Mutational analysis of a nanobody designed against PurS

The target was the bacterial phosphoribosylformylglycinamidine synthase subunit PurS.

Target sequence: MAYTAKIKVTLRQSILDVQGKAVEHALLNLGYGSVGSARIGKYIEVSINEDDALAAERICNEICLKLLSNPVMENYSFELEKA

Starting nanobody, numbered sequentially along the chain: EVQLVESGGGLVQPGGSLRLSCAASGFTFSSYHMSWVRQAPGKGLEWIGRINKGDVEIYNPSLKSLVTISRDNSKNTLYLQMNSLRAEDTATYYCARGKTGEYYGGDNRLADLDYWGQGTTVTVSS

The two are predicted to dock like this:
Amino acid sequence: MAYTAKIKVTLRQSILDVQGKAVEHALLNLGYGSVGSARIGKYIEVSINEDDALAAERICNEICLKLLSNPVMENYSFELEKA
Amino acid sequence: EVQLVESGGGLVQPGGSLRLSCAASGFTFSSYHMSWVRQAPGKGLEWIGRINKGDVEIYNPSLKSLVTISRDNSKNTLYLQMNSLRAEDTATYYCARGKTGEYYGGDNRLADLDYWGQGTTVTVSS
């Protein structure tokens, strides 16, 4: 059995989101004056070839901590789906 | 108002089986992961397992061979099937909802549970 991990990585709210500010400014310049703010994150899908859902979850947590996110500046979350 | 109501507890003999139910209301059941947690008399909370929105089940390894979690989204009901019960499985069993409807990474299985039922008591005794 394999799993797809659907992963979201976002900056912690206390961290200035430079990309989000750039997007906010661009949207205002395009005439969308109701836009208050924007924040930019990453969506990542990873295929995990494990029979055991707990093992797949542990691998997903490890790769998020070690590679896919910066634990100082970012939060992550994920959902496993059967592939 | 979010409500979780467990049922199906009672007295069962060692080696027996029991299925607990958790009736959910006041939220979109199919959009949330759900957990079972138990508390033996005089002990702390012990996480049993979780089932997510896509029916992926993850269990406490010490209990994995004894329990099966399932859900029926058409009935807004979460189930816990327990087999080969032992006296040490005597506990109050709680149904609990995930805080955001999405799994957050981390080792604290109880930290993202925001609504809990009142519990149903299972006693395993001859």

All structures, and all gains, losses and ties in affinity, were computed rather than measured.

1. V56W replaced a CDR2 valine that lay against target Tyr3, Leu80, Glu81 and Lys82. Predicted affinity fell, and the starting design remained the incumbent. The mutant could not be placed reliably on the target, possibly because the indole was too large for this site.

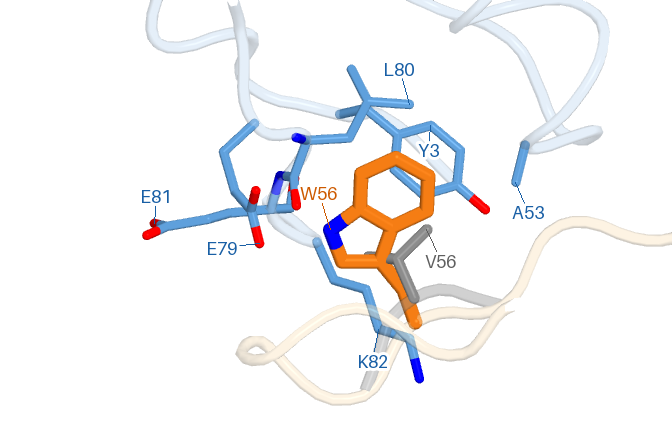
V56W, overlaid on the earlier pose, near target Tyr3, Leu80, Glu81 and Lys82, with the old side chain gray, the new one orange and target residues blue. Here and below, any dashes link polar atoms that lie close in one sampled model; some don't hold up in repeat predictions, and the text doesn't count them.

2. In N52Y/V56A/Y59W/Y103H, three other binder residues changed along with Val56. Asn52 had hydrogen-bonded to target Glu79 and the Leu80 backbone, Tyr59 had grazed target Leu54, and Tyr103 in CDR3 had packed against and hydrogen-bonded to target Glu57 and Phe78. The set was predicted to be harmful. No dependable pose emerged, perhaps because both loops lost side-chain hydrogen bonds.

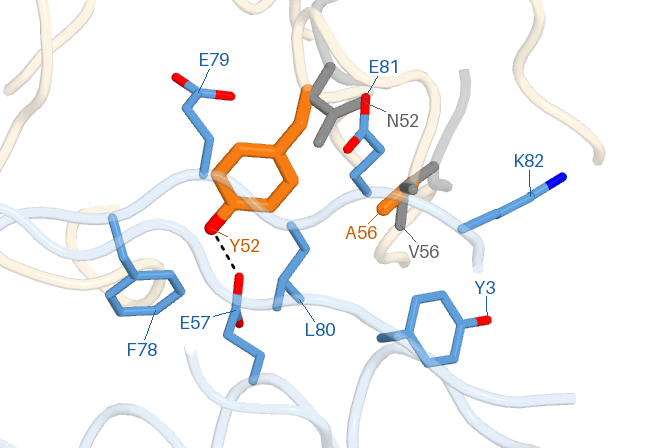
V56A and N52Y beside target Tyr3, Glu79 and Leu80.

3. S31D/H33R/R109Y altered two CDR1 residues without steady contacts and a CDR3 arginine paired with target Glu57. Predicted affinity was about unchanged, and the incumbent was kept. Arg33 formed a salt bridge with target Glu79 and Tyr109 rested on target Leu54, while binder Asp107 and Glu102 reached target Arg58 and Asn75, respectively. These gains may have offset the lost ion pair.

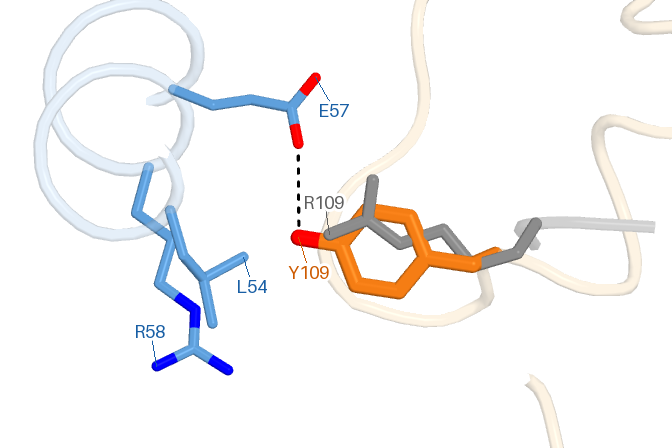
R109Y with target Leu54, Glu57 and Arg58.

4. Y104L replaced a CDR3 ring that leaned on target Ser77. The mutation was predicted to be harmless but was not adopted. Leucine only brushed target Tyr76 and Ser77, suggesting that the ring's contact had contributed little.

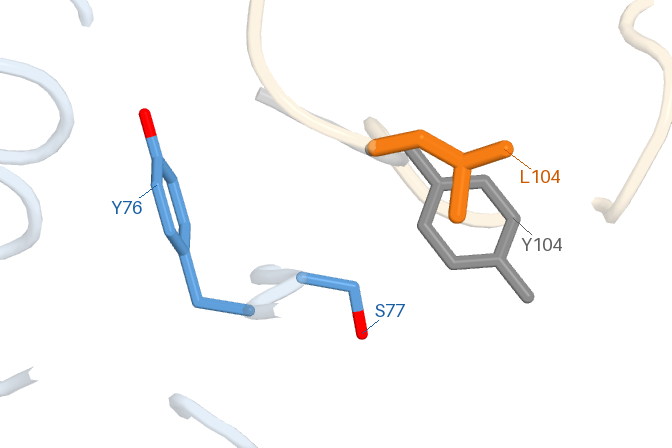
Y104L with target Tyr76 and Ser77.

5. K53R/D55G/I58A/Y104T changed Lys53, which touched target Glu79; Asp55, whose backbone hydrogen-bonded to target Lys82; Ile58, which covered target Ala53, Leu54 and Glu57; and Tyr104. Predicted affinity dropped, and the binding mode was uncertain. Alanine may have left that stretch of target helix poorly covered.

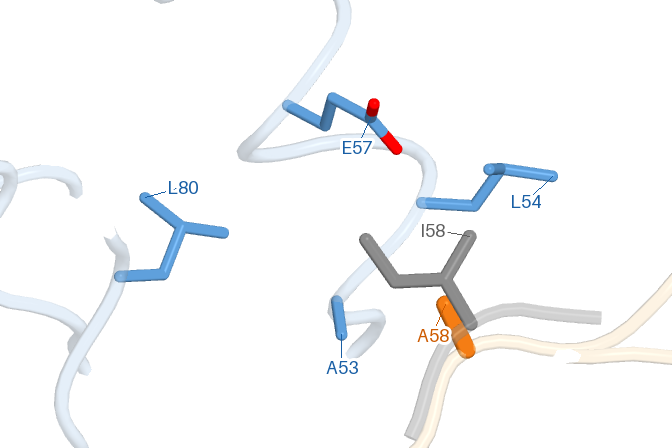
I58A facing target Ala53, Leu54, Glu57 and Leu80.

6. V56E/I58F/G105V/R109L altered both aliphatic CDR2 contacts, a glycine that skimmed target Asn61, Tyr76 and Phe78, and the arginine paired with target Glu57. The combination was predicted to be harmful and gave no reliable complex. Burying a carboxylate at binder position 56 was one plausible cost.

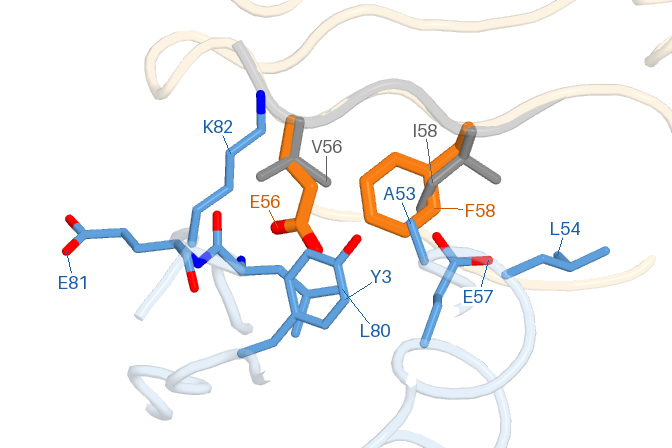
V56E and I58F, overlaid on the earlier pose, near target Tyr3, Leu54, Leu80 and Glu81.

7. K53R/D55G/I58A/E102T repeated the CDR2 mutations of mutant 5 and replaced a glutamate paired with target Lys8. Predicted affinity declined, with no trustworthy pose. The recurrence cast suspicion on the shared mutations without separating them.

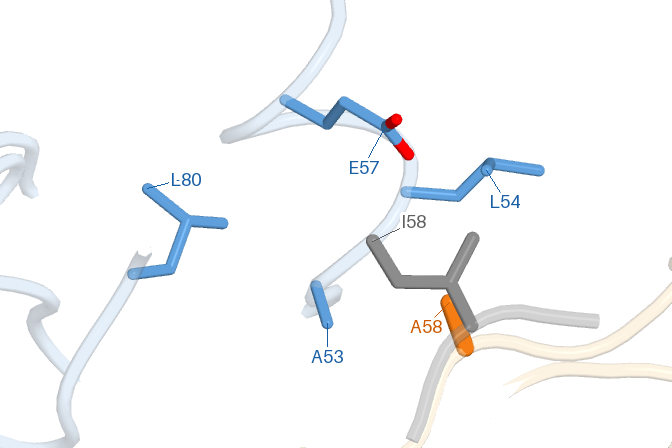
I58A amid target Ala53, Leu54, Glu57 and Leu80.

8. R50G/I58L/Y103W changed three neighbours of target Glu57, which Arg50 had met through a salt bridge, Ile58 through packing and Tyr103 through a hydrogen bond. The mutant had lower predicted affinity and no well-defined placement. Depriving that carboxylate of polar partners was a likely contributor.

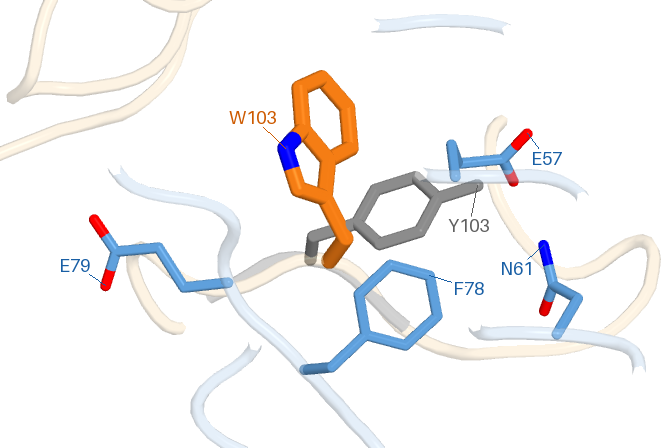
Y103W with target Glu57, Asn61, Phe78 and Glu79.

9. G54F/D55G/V56I/I58A altered a glycine without steady contacts, the aspartate bonded to target Lys82, and the side chains lying on target Tyr3 and Leu54. It was predicted to be harmful. No convincing pose was available to explain this, although D55G/I58A was shared with mutants 5 and 7.

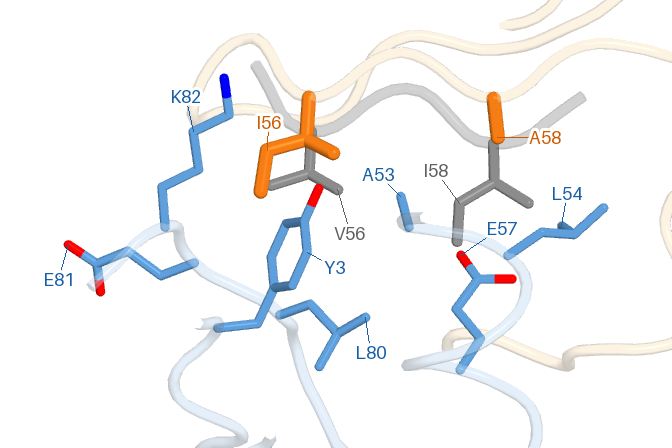
V56I and I58A near target Tyr3, Ala53, Leu54 and Leu80.

10. H33N/D55G/I58L/R109Y changed the unengaged His33 and residues contacting target Lys82, Ala53, Leu54 and Glu57. Predicted affinity fell, and the complex was poorly defined. Because R109Y had been tolerated in mutant 3, the other mutations seemed likelier causes, though that tolerance could have depended on Arg33.

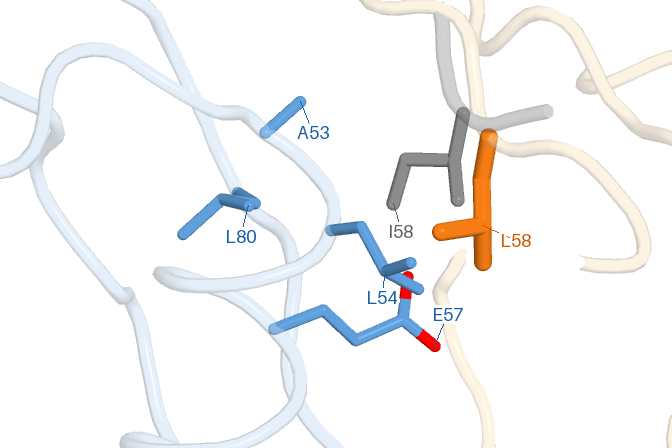
I58L facing target Ala53, Leu54, Glu57 and Leu80.

11. D55S/Y59N/E102R replaced residues that had bonded to target Lys82, grazed Leu54 and paired with Lys8, respectively. The mutations were predicted to be harmful. The pose was unreliable, so repulsion between binder Arg102 and target Lys8 remained conjecture.

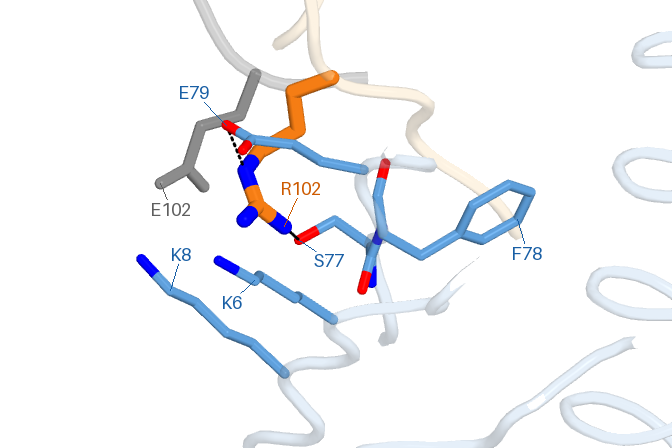
E102R near target Lys6, Lys8, Ser77 and Glu79.

12. I58F enlarged the side chain covering target Ala53, Leu54 and Glu57. Predicted affinity rose, and this mutant became the incumbent. The ring kept those contacts and reached target Leu80, apparently filling the space between helix and strand. Binder His33 also gained a hydrogen bond to target Glu79, and binder Glu102 met target Ser77. The loss in mutant 6 thus probably arose from the accompanying mutations.

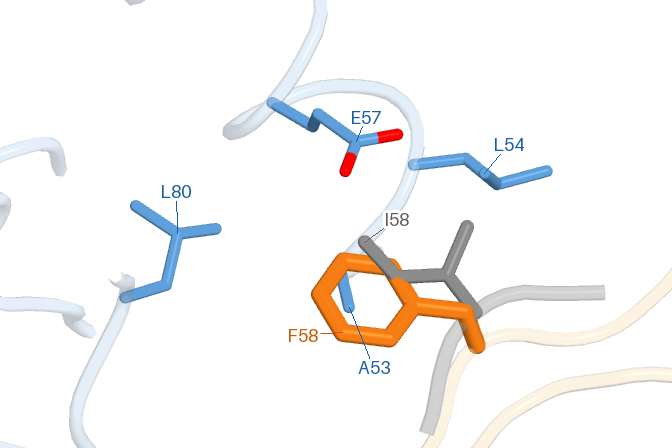
I58F facing target Ala53, Leu54, Glu57 and Leu80.

13. R50K/V56L/E102R changed the arginine paired with target Glu57, the valine now touching target Tyr3 and Glu81, and a glutamate lying on target Ser77 near the like-charged Glu79. The set was predicted to be helpful and was carried forward. Lys50 kept the salt bridge, Leu56 contacted target Tyr3, Ala53, Leu80 and Lys82, and Arg102 hydrogen-bonded to target Asn75, albeit near the positive Arg12. Binder Lys53 also paired with target Glu79. Fuller packing and a better charge match around Glu79 may both have contributed.

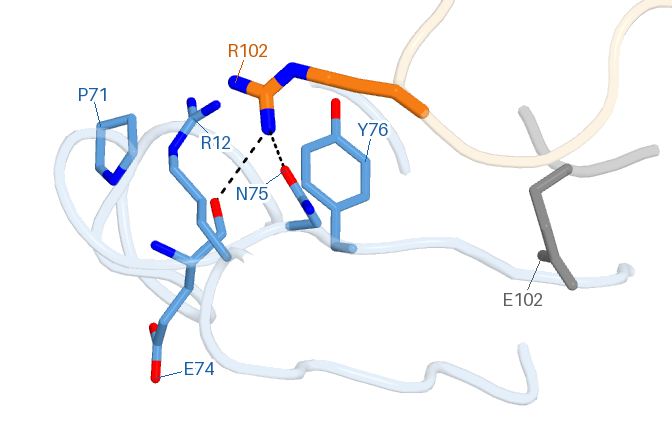
E102R, with the old binder overlaid on the new pose, near target Arg12, Glu74 and Asn75.

14. L56F/F58Y/Y104D/R109Y enlarged both CDR2 side chains packed against target Leu80, and replaced a tyrosine grazing target Asn61 and an arginine paired with target Glu57. Predicted affinity fell sharply, and no credible pose was found. An extra ring and a hydroxyl may have overcrowded the hydrophobic patch.

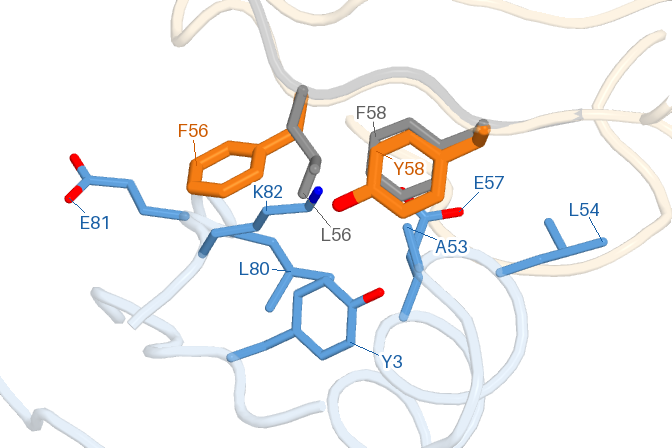
L56F and F58Y, overlaid on the earlier pose, near target Tyr3, Ala53, Leu54 and Leu80.

15. K50R/D55G/L56V/F58I restored the starting residues at one salt bridge to target Glu57 and both packing positions beside target Leu80, and removed Asp55, which now lacked steady contacts. It was predicted to be very harmful. Arg50 retained the bridge, but Val56 no longer reached target Ala53 or Lys82, and Ile58 fell short of target Leu80. Binder Trp47 and Tyr103 also lost contact with target Leu54 and Leu65, respectively. Thinner hydrophobic packing was the likely cause.

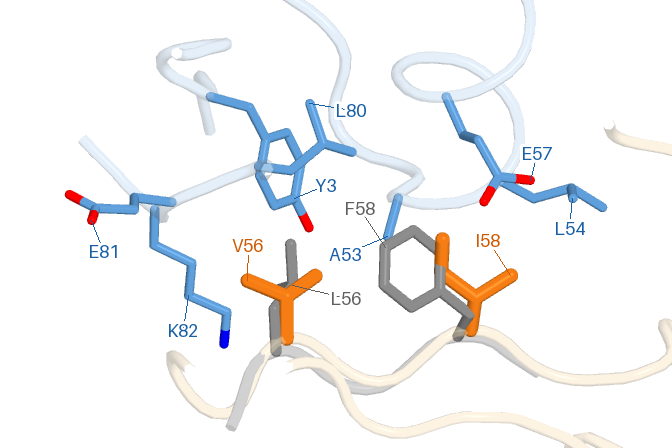
L56V and F58I with target Tyr3, Ala53, Leu80 and Lys82.

16. F58N/G101T/R102Q/Y104T replaced the ring spanning helix and strand, the arginine bonded to target Asn75, and two residues marginally touching target Ser77 and Asn61. A large fall in predicted affinity followed, leaving the pose unresolved. A small polar asparagine probably substituted poorly for Phe58, although its effect was not isolated.

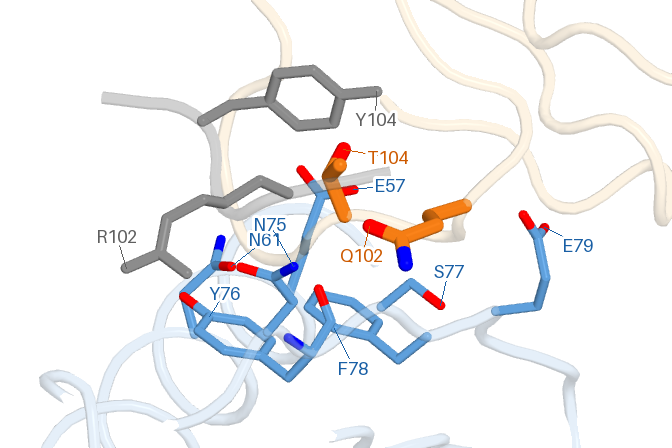
R102Q and Y104T, overlaid on the earlier pose, near target Asn61, Asn75 and Ser77.

17. H33R/G54F/L56T/G101Y changed the histidine bonded to target Glu79, the leucine on target Tyr3 and Leu80, and two glycines that skimmed target Glu79 and Ser77. Predicted affinity increased, giving a new incumbent. Arg33 formed a salt bridge with target Glu79 as binder Lys53 gave up its own. Phe54 lay across target Lys6, Glu79 and Glu81, and Tyr101 along target Asn75, Tyr76 and Ser77. Thr56 still touched target Tyr3 and hydrogen-bonded to the Leu80 backbone. Broader coverage of the strands, together with this bond, plausibly outweighed the lost leucine packing.

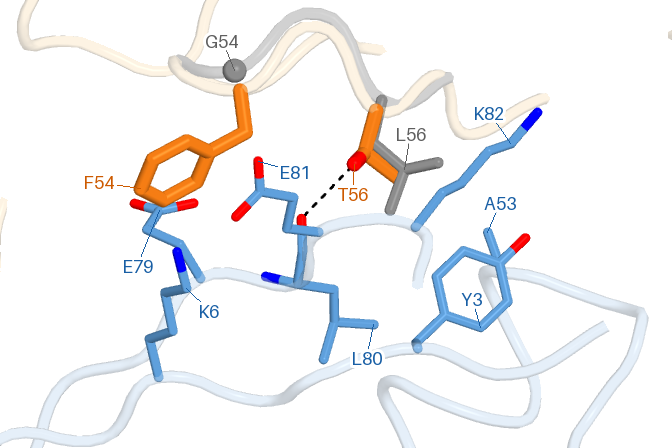
L56T and G54F with target Tyr3, Lys6, Glu79, Leu80 and Glu81.

18. Y101Q/R102Y/Y103F altered a CDR3 whose contacts had shifted in the incumbent. Tyr101 lay along the target strand, Arg102 now paired with target Glu57 and touched Phe78, and Tyr103 merely brushed target Tyr76. Predicted affinity held roughly level, and the incumbent stayed. Gln101 scarcely reached target Asn75 and Phe103 remained peripheral, but Tyr102 hydrogen-bonded to target Glu57 and contacted Asn61, Tyr76 and Phe78, perhaps compensating.

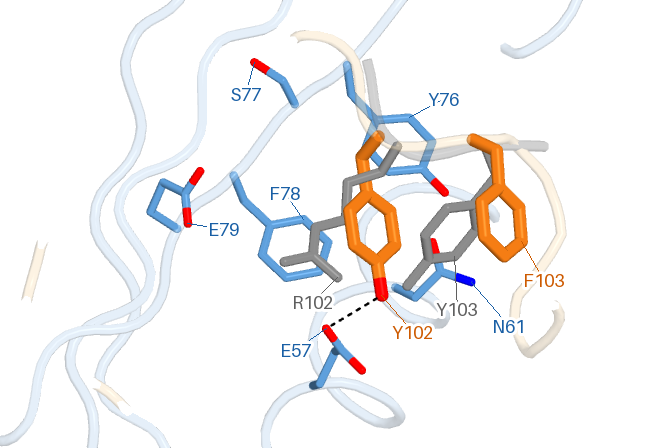
R102Y and Y103F with target Glu57, Asn61, Tyr76 and Phe78.

19. S31D/T100E/Y104W/R109Y changed four loosely engaged residues. Ser31 had no steady contact, Thr100 grazed target Ser77, Tyr104 skimmed target Arg12, Leu65 and Pro71, and Arg109 just reached target Leu54. The set was predicted to be helpful and was adopted. Trp104 settled against target Arg58, Asn61 and Leu65, and Tyr109 against target Leu54, while the new acidic residues made little or no contact. Binder Arg102 gained bonds to target Glu79 and the Phe78 backbone. Aromatic packing along the helix was a likely source of the gain.

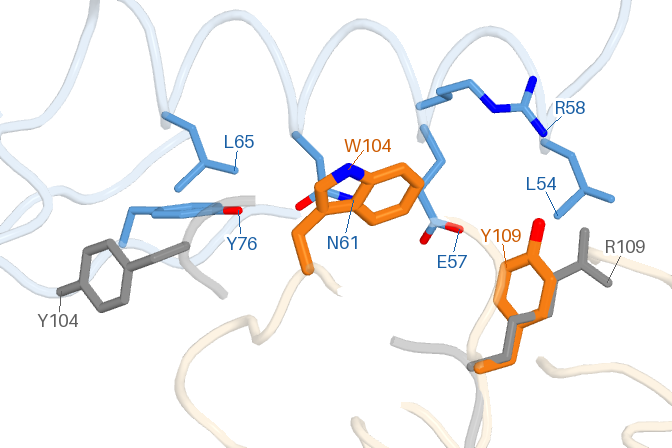
Y104W and R109Y, with the old binder overlaid on the new pose, near target Leu54, Arg58, Asn61 and Leu65.

Mutant 19, which built on mutants 12, 13 and 17, was the best design overall. Its predicted affinity was far above that of the start, and its interface was modelled with moderate confidence.

Final sequence: EVQLVESGGGLVQPGGSLRLSCAASGFTFSDYRMSWVRQAPGKGLEWIGKINKFDTEFYNPSLKSLVTISRDNSKNTLYLQMNSLRAEDTATYYCARGKEYRYWGGDNYLADLDYWGQGTTVTVSS

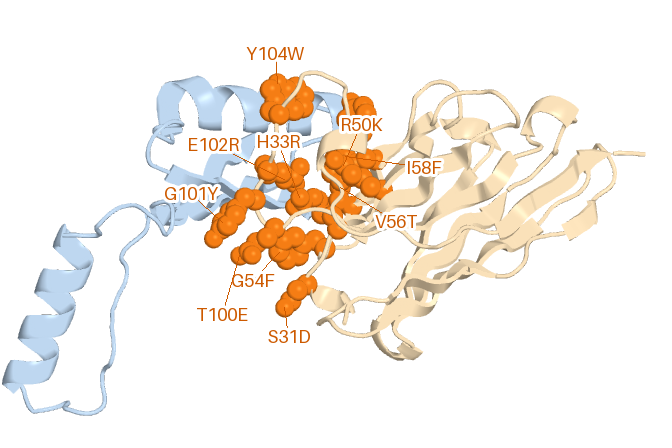
The final complex, with the target pale blue, the binder pale orange and side chains that differ from the start as orange spheres.

The predictions favored a binder covering both the target helix from Ala53 to Leu65 and the neighbouring strand from Asn75 to Lys82. Phenylalanine at binder position 58 bridged the two and was the only gain traced to a single mutation. Within combinations, the predictions favored leucine or a hydrogen-bonding threonine at binder position 56, aromatic rings at 54 and 101 over the strand, and further rings at 104 and 109 along the helix. Target Glu57 and Glu79 were matched by basic residues at binder positions 33, 50 and 102, although tyrosine was tolerated at 102 in one combination. Binder Asn52 kept its hydrogen bonds to the strand, while in the framework Trp47 and Pro61 covered target Leu54 and Lys64 paired with target Asp52.

The predictions disfavored tryptophan at binder position 56. Less certainly, because other mutations came with them, they argued against phenylalanine or glutamate at 56, smaller or more polar side chains than phenylalanine at 58, glycine at 55, and loss of the positive charge at 50.